Nanobody variants against an archaeal DUF1699 domain-containing protein

The target was a DUF1699 domain-containing protein from Archaea, with this sequence: MKVFKAKRKEDMIAHIREGFTDAEVYITLRPCIDIVVELLENGPNLATIYCPPSLYKLTSDRVRHALEKVGISLEPMGGGAGRPRVYSENDVVEIRKLQKLGHSITRISKELGIPRRTIYYLLRDEDLGTRQP

The starting nanobody, numbered sequentially rather than by an antibody scheme, was: QVQLVESGGGLVQAGGSLRLSCAASGRPVSEYTMAWFRQAPGKEREFVAAVLRSGRTQYADSVKGRFTISRDNAKNTVFLQMNSLKPEDTAVYYCAARSAYGSDGSLDLEFYWGQGTQVTVSS

Predicted structure:
Amino acid sequence: MKVFKAKRKEDMIAHIREGFTDAEVYITLRPCIDIVVELLENGPNLATIYCPPSLYKLTSDRVRHALEKVGISLEPMGGGAGRPRVYSENDVVEIRKLQKLGHSITRISKELGIPRRTIYYLLRDEDLGTRQP
Amino acid sequence: QVQLVESGGGLVQAGGSLRLSCAASGRPVSEYTMAWFRQAPGKEREFVAAVLRSGRTQYADSVKGRFTISRDNAKNTVFLQMNSLKPEDTAVYYCAARSAYGSDGSLDLEFYWGQGTQVTVSS
């Protein structure tokens, strides 16, 4: 499964444009038409788009109809709350950077949009945290 | 609105070669991401190769270095050159066309399949 993680739509699209052959993708932004078009153009094997349940619920009927027309499934996947599987070494680096600036875990959670429980989990995983210089 | 017709399948000995063709009608193949999929008996359909609208190609790991996808816009045809064929390449091969845009340039997601062509690789 390919994971496209970004805070901004343009950053996610830039990564999608690198191309991928995965049948399943996970995206961390609301599936909007712009993202869907790029997934379709750059993912010839795409069959299923996963996203967080909250963003799944916010997905427009227009997007749902378009995906259904081309036989692509849109599915919710629990990855944003309490599950770190969609988080990476880059997230740990960002958390640690904000910690060095004196930000509390609560503030880091608000600024990065990462649940507090997930931040504690990510900081506890020495394999992820030991890769920093 | 687009019709896709595959041809060039057949029976071939292991280590042999085949060239599949996918002739398109209705719209230019250059307006689509063109792809080949295959389905062996009792298995799910799997991705083989694609040529994107940009001309960039993508391959499944199982066929890299053995298969080559190409597009001939003048003939409105996509090809799959299959070399060093193995018995596990035995399947029905399907051509597919996918686009986010209709023929008038409006946003309209499209996806078409061909009827398939049988490839059988004997040991």
């Amino acid at each position: 499964m390919k994971v496209f993680k970004a805070k901004r739509k343009e950053d996610m699209i830039a990564h999608i444009r690198e191309g991928f052959t995965d049948a399943e993708v996970y995206i961390t932004l609301r599936p909007c038409i712009d993202i869907v078009v790029e997934l379709l153009e750059n993912g010839p094997n795409l069959a299923t788009i996963y996203c967080p349940p909250s963003l799944y619920k916010l997905t427009s009927d227009r997007v749902r109809h378009a995906l259904e027309k081309v036989g692509i499934s849109l599915e919710p996947m629990g990855g944003g709350a309490g599950r770190p599987r969609v988080y990476s070494e880059n997230d740990v680096v960002e958390i640690r950077k904000l910690q060095k600036l004196g930000h509390s875990i609560t503030r880091i959670s608000k600024e990065l949009g990462i649940p507090r429980r997930t931040i504690y989990y990510l900081l506890r995983d020495e394999d992820l945290g030991t890769r920093q210089p | 609105q687009v019709q896709l017709v595959e041809s060039g399948g057949g029976l071939v000995q292991a280590g042999g070669s085949l060239r599949l063709s996918c002739a398109a009608s209705g719209r230019p193949v250059s307006e689509y991401t063109m792809a080949w999929f295959r389905q062996a008996p009792g298995k799910e359909r799997e991705f083989v190769a694609a040529v994107l609208r940009s001309g960039r190609t993508q391959y499944a790991d199982s066929v890299k270095g053995r298969f080559t996808i190409s597009r001939d816009n003048a003939k409105n045809t996509v090809f799959l050159q299959m070399n060093s064929l193995k018995p596990e390449d035995t399947a029905v091969y399907y051509c597919a066309a996918r686009s986010a845009y209709g023929s008038d340039g409006s946003l309209d997601l499209e996806f078409y399949w061909g009827q398939g062509t049988q490839v059988t690789v004997s040991s």

All structures and binding outcomes described here were computed, not measured.

The first variant, p.Thr33Phe in CDR1, scored far below the starting design. Threonine had hydrogen-bonded to the backbone of target Glu41 and rested against target Pro44. With phenylalanine, no reliable binding arrangement emerged, suggesting that the ring was too bulky for this spot.

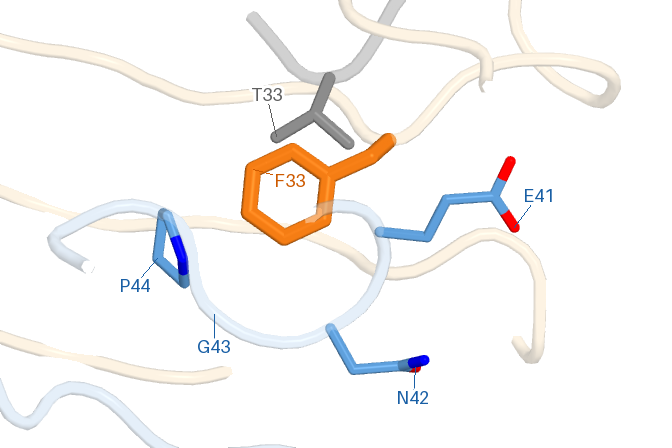
Replacement p.Thr33Phe near target Glu41 and Pro44, with the old side chain gray, the new one orange and target residues blue. Dashes in these pictures mark polar contacts in a single prediction; the text goes by what most predictions agree on, which may be fewer bonds.

With p.Arg98Tyr in CDR3, predicted affinity was also much lower. Arginine had touched the target's Leu40 and Pro44 and hydrogen-bonded to its Gly43 backbone. The tyrosine variant could not be placed with confidence, perhaps because a rigid, neutral ring could not follow arginine's path to that backbone.

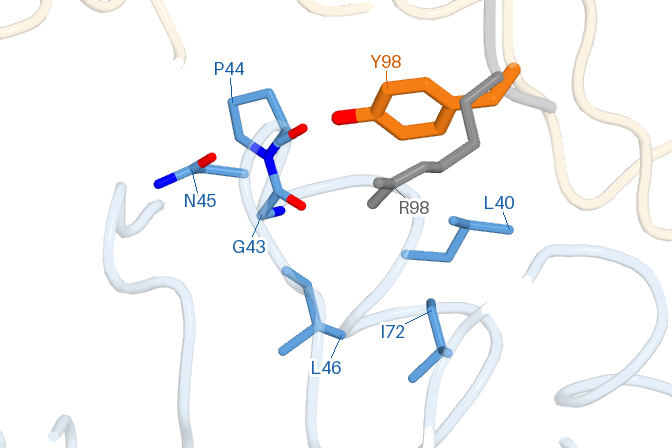
Replacement p.Arg98Tyr beside target Leu40, Gly43 and Pro44.

The modelled interface deteriorated with p.Leu107Gly in CDR3. Leucine had lain against target Ile33, whereas glycine made no lasting contact, and binder Tyr101 also lost its contact with target Val37. Removing the side chain may have both uncovered a hydrophobic patch and loosened the loop.

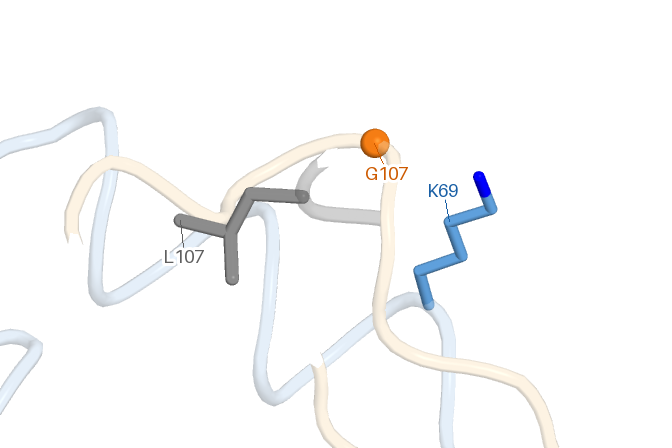
Replacement p.Leu107Gly, shown with target Lys69.

In CDR1, p.Thr33Val increased predicted affinity and was carried into the working design. Valine gave up the hydrogen bond to the target's Glu41 backbone but fitted against both Glu41 and Pro44. Since it is nearly threonine's shape, with a methyl in place of the hydroxyl, the site appeared to favor compact nonpolar contact over that bond.

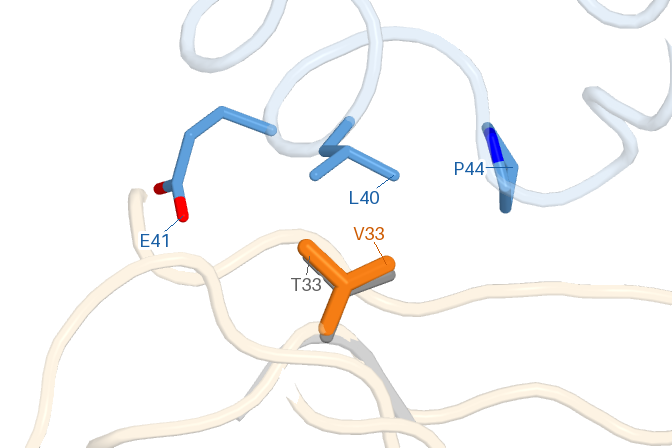
Replacement p.Thr33Val beside target Leu40, Glu41 and Pro44.

Next, p.Ala50Ile in CDR2 was computed to be strongly unfavorable. Alanine's methyl had sat against target Pro44, and with isoleucine the predicted binding mode became uncertain. The proline probably lay too close to admit a larger, branched side chain.

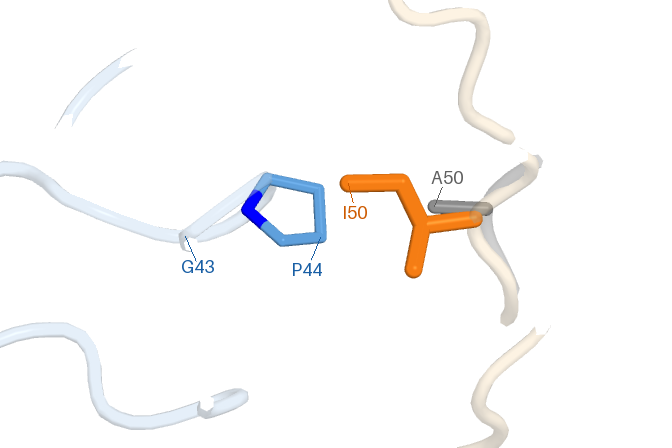
Replacement p.Ala50Ile near target Gly43 and Pro44.

Predicted affinity fell sharply with p.Arg98Asp in CDR3. In the working design, arginine touched target Leu40 and hydrogen-bonded to the backbone of target Gly43 and Leu46. Aspartate gave no dependable model of the complex. Short and negatively charged, it would be a poor partner for backbone carbonyl oxygens.

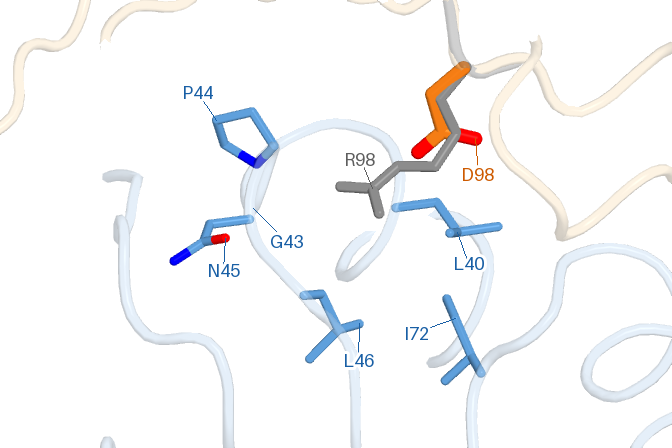
Replacement p.Arg98Asp beside target Leu40, Gly43 and Leu46.

The CDR2 variant p.Gln58Phe scored above the working design and succeeded it. Glutamine had contacted the target's Thr21 and Pro44 and hydrogen-bonded to its Asn42 backbone. Phenylalanine kept only Thr21 of these partners and added target Gly19. Glycine leaves its backbone exposed, which plausibly gave the flat ring a surface worth more than the lost bond.

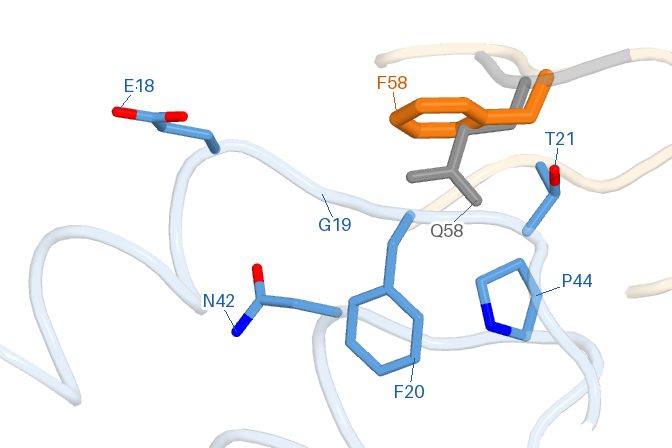
Replacement p.Gln58Phe among target Gly19, Thr21, Asn42 and Pro44.

For p.Asp108Thr in CDR3, predicted affinity was essentially unchanged, and aspartate stayed. Its salt bridge with target Lys69 gave way to a backbone hydrogen bond with the same residue. Binder Leu109 gained contact with that lysine but lost target Leu40, while binder Arg98 lost its bond to target Gly43. The salt bridge thus seemed replaceable.

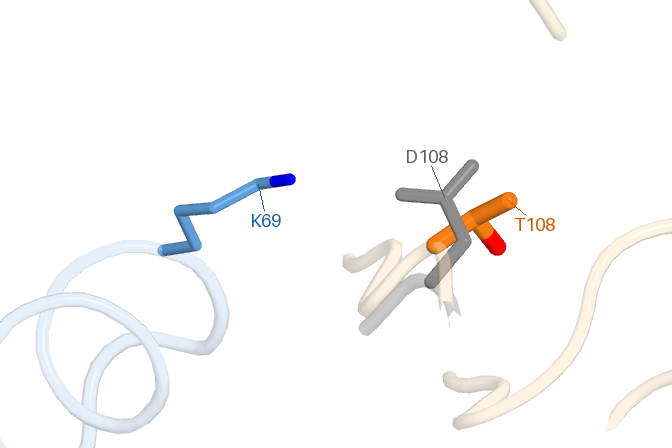
Replacement p.Asp108Thr beside target Lys69.

With p.Arg98Val in CDR3, the modelled interface deteriorated severely. No trustworthy placement was found to succeed the one in which arginine reached target Leu40, Gly43 and Leu46. Valine is hydrophobic but short, and its side chain cannot donate hydrogen bonds, so it presumably could not engage the target's loop backbone.

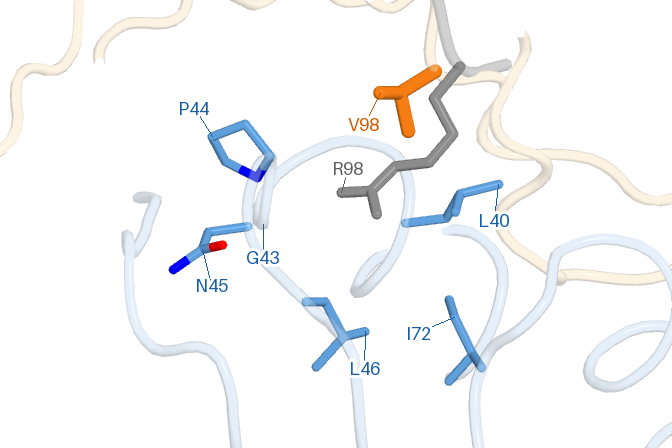
Replacement p.Arg98Val beside target Leu40, Gly43 and Leu46.

The modelled interface improved with p.Leu109Phe in CDR3, which joined Val33 and Phe58 in the working design. Leucine had covered the target's helical residues Leu40, Ala66 and Val70, and phenylalanine extended that coverage to Ile33 and Val37. Binder Arg98 gained contact with target Val70, while binder Leu107 drew back from target Ile33. The ring may have suited this hydrophobic surface, although the neighboring shifts could also have mattered.

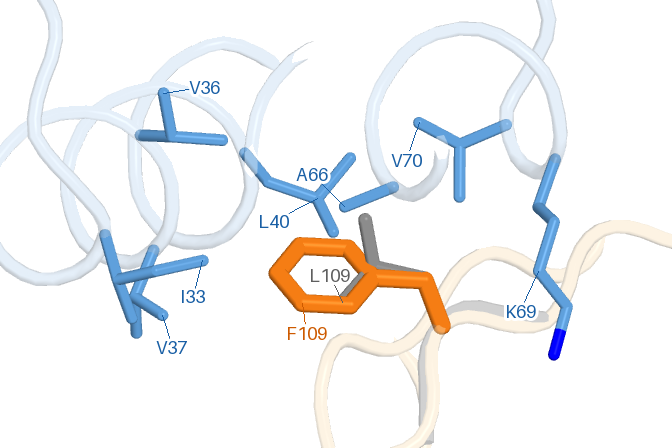
Replacement p.Leu109Phe against target Ile33, Val37, Leu40, Ala66 and Val70.

The CDR3 variant p.Ser99Ala scored level with the working design and was not retained. Serine had only grazed the target's Leu40, Glu41 and Val70, and alanine grazed just Leu40. Binder Leu107 regained target Ile33 as binder Arg98 lost target Val70. The hydroxyl apparently contributed little.

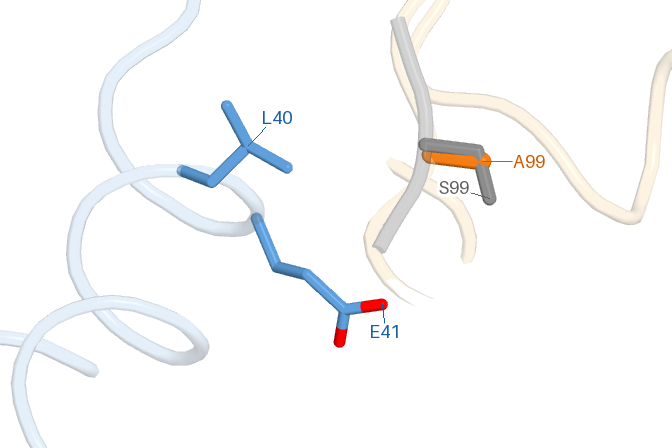
Replacement p.Ser99Ala near target Leu40 and Glu41.

Predicted affinity hardly moved with p.Glu110Asp in CDR3, so glutamate remained. It had brushed target Val70, and the shorter aspartate brushed both that residue and target Lys69. Neither formed a salt bridge, consistent with a position at the margin of the interface.

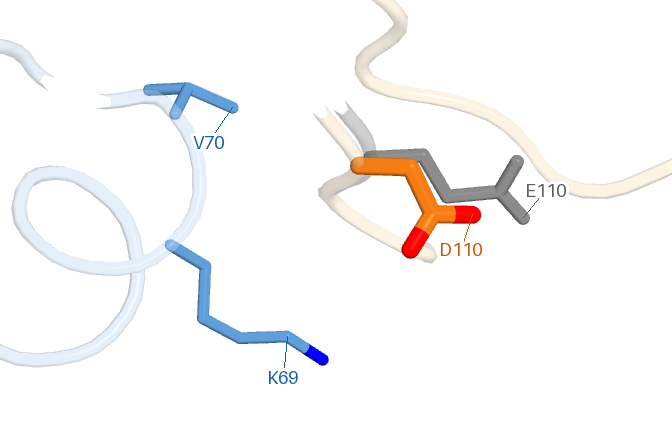
Replacement p.Glu110Asp near target Lys69 and Val70.

Another CDR3 replacement, p.Leu107Val, was computed to be neutral and was set aside. Leucine by now only skimmed the target's Ile33, Val37 and Arg62, whereas valine settled against Ile33 and Val37. Binder Ala100 gained target Glu41, and binder Arg98 lost target Val70. Given the earlier glycine result, a modest hydrophobic side chain seemed sufficient here.

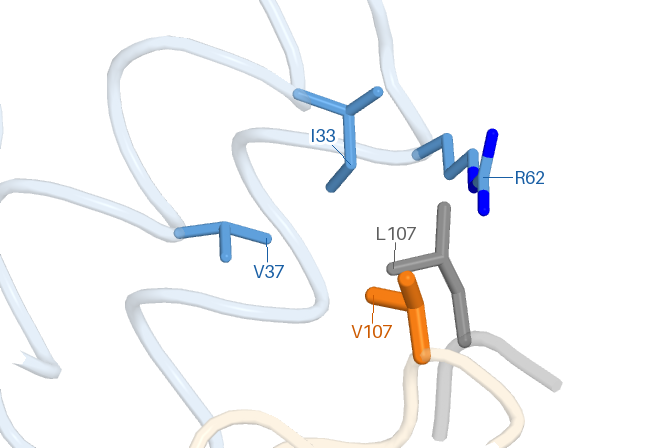
Replacement p.Leu107Val near target Ile33, Val37 and Arg62.

With p.Phe111Asn in CDR3, the modelled interface was no better or worse, and phenylalanine was kept. Asparagine preserved the ring's contact with target Val70 and added a hydrogen bond to its backbone, though binder Arg98 lost touch with that valine. Polar bonding may have compensated for the smaller nonpolar surface.

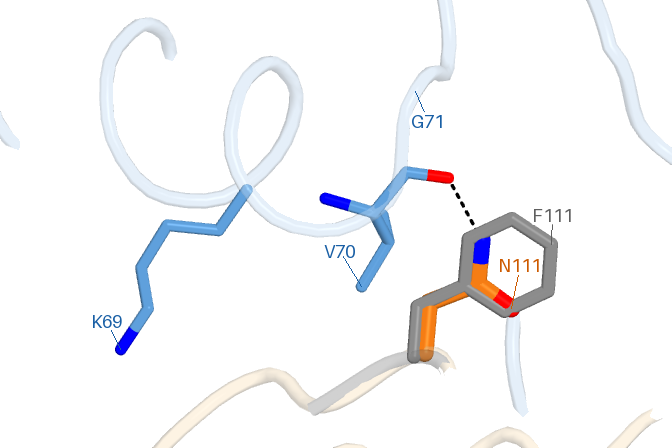
Replacement p.Phe111Asn beside target Lys69, Val70 and Gly71.

The variant p.Ala100Val, also in CDR3, left predicted affinity about where it was and went no further. Alanine had met target Val37, while valine met target Leu40 and Glu41 instead. The extra bulk seemed to move the contact along the helix without improving it.

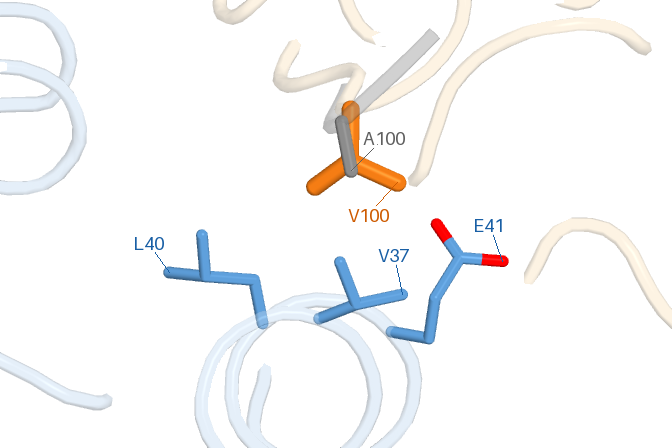
Replacement p.Ala100Val beside target Val37, Leu40 and Glu41.

In CDR3, p.Arg98Lys scored about the same as the working design, which kept arginine. That residue had touched the target's Leu40, Val70 and Ile72 and hydrogen-bonded to its Leu46 backbone. Lysine touched target Leu40 and Pro44 and bonded to the backbone of Gly43 and Pro44, while binder Ala100 gained target Glu41. Unlike tyrosine, aspartate and valine, lysine shares arginine's long, flexible stem and positive tip, which probably explained its acceptance.

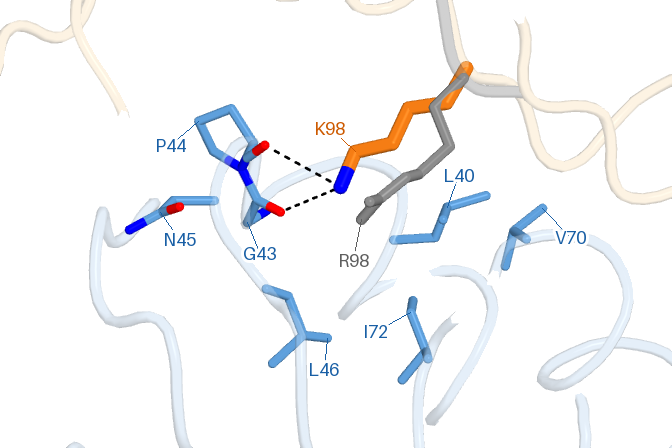
Replacement p.Arg98Lys among target Leu40, Gly43, Pro44, Leu46, Val70 and Ile72.

Predicted affinity decreased with p.Phe109Ile in CDR3. Isoleucine held the target's Leu40, Ala66 and Val70 but did not reach Ile33 or Val37 as the ring had. Binder Leu107 recovered target Ile33, and binder Arg98 lost target Val70. These contacts resembled those seen with leucine, suggesting that a branched aliphatic side chain fitted this site less well.

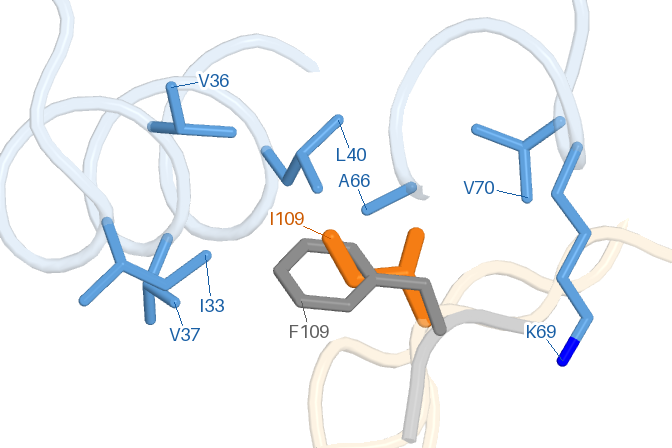
Replacement p.Phe109Ile against target Ile33, Val37, Leu40, Ala66 and Val70.

At the same position, p.Phe109Ala made no appreciable difference to predicted affinity and was not adopted. Of the ring's target partners, alanine kept only Ala66. Binder Arg98 gained a hydrogen bond to the target's Leu40 backbone and contact with its Pro44, and binder Leu107 regained target Ile33. These adjustments may have compensated, but the contacts did not clearly explain why alanine matched phenylalanine when isoleucine had not.

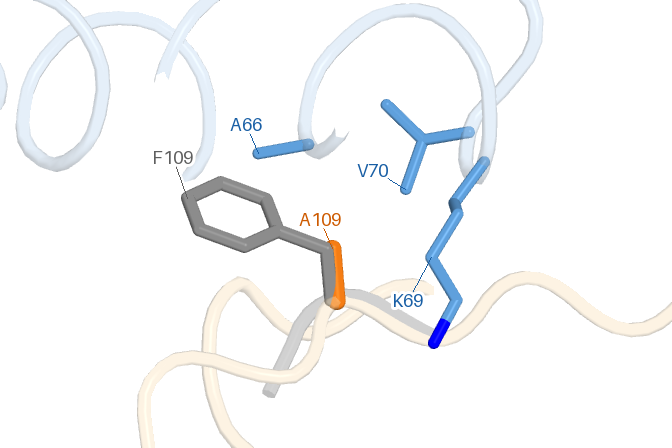
Replacement p.Phe109Ala near target Ala66, Lys69 and Val70.

The best design overall combined p.Thr33Val, p.Gln58Phe and p.Leu109Phe. It scored far above the starting nanobody and had a confidently modelled interface, with this sequence: QVQLVESGGGLVQAGGSLRLSCAASGRPVSEYVMAWFRQAPGKEREFVAAVLRSGRTFYADSVKGRFTISRDNAKNTVFLQMNSLKPEDTAVYYCAARSAYGSDGSLDFEFYWGQGTQVTVSS

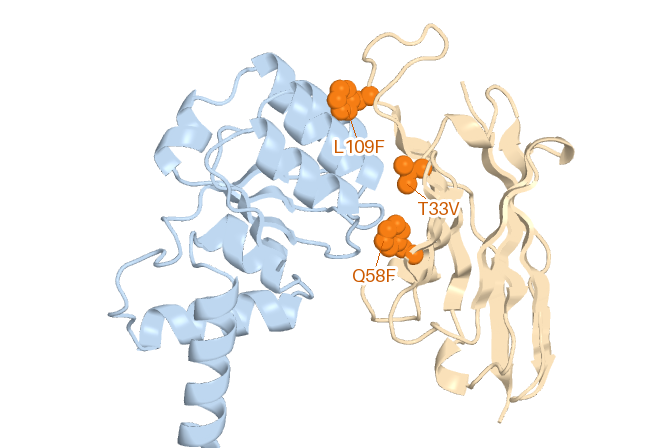
The final complex, with the target pale blue, the binder pale orange and side chains that differ from the start as orange spheres.

Taken together, the predictions favored a close fit around the target's Gly43 to Leu46 loop. Binder position 98 needed a long, positively charged hydrogen-bond donor, either arginine or lysine. Against target Pro44, compact nonpolar residues were preferred, with valine at binder position 33 and alanine at 50. Phenylalanine at binder position 58 suited the neighboring surface at target Gly19 and Thr21. Binder Phe37, Phe47 and Leu52 also contacted these loops, and binder Arg53 formed a salt bridge with target Glu41, but none was varied.

On the target's hydrophobic helical surface, the predictions favored phenylalanine at binder position 109 over leucine or isoleucine, although alanine's equal showing meant that coverage alone was no guide. Binder position 107 accepted leucine or valine, and positions 99, 100, 108, 110 and 111 each tolerated the one alternative tried, without gain. The computed results argued most strongly against bulk at binder positions 33 and 50 and against aromatic, acidic or short nonpolar residues at 98, and less strongly against glycine at 107 and isoleucine at 109.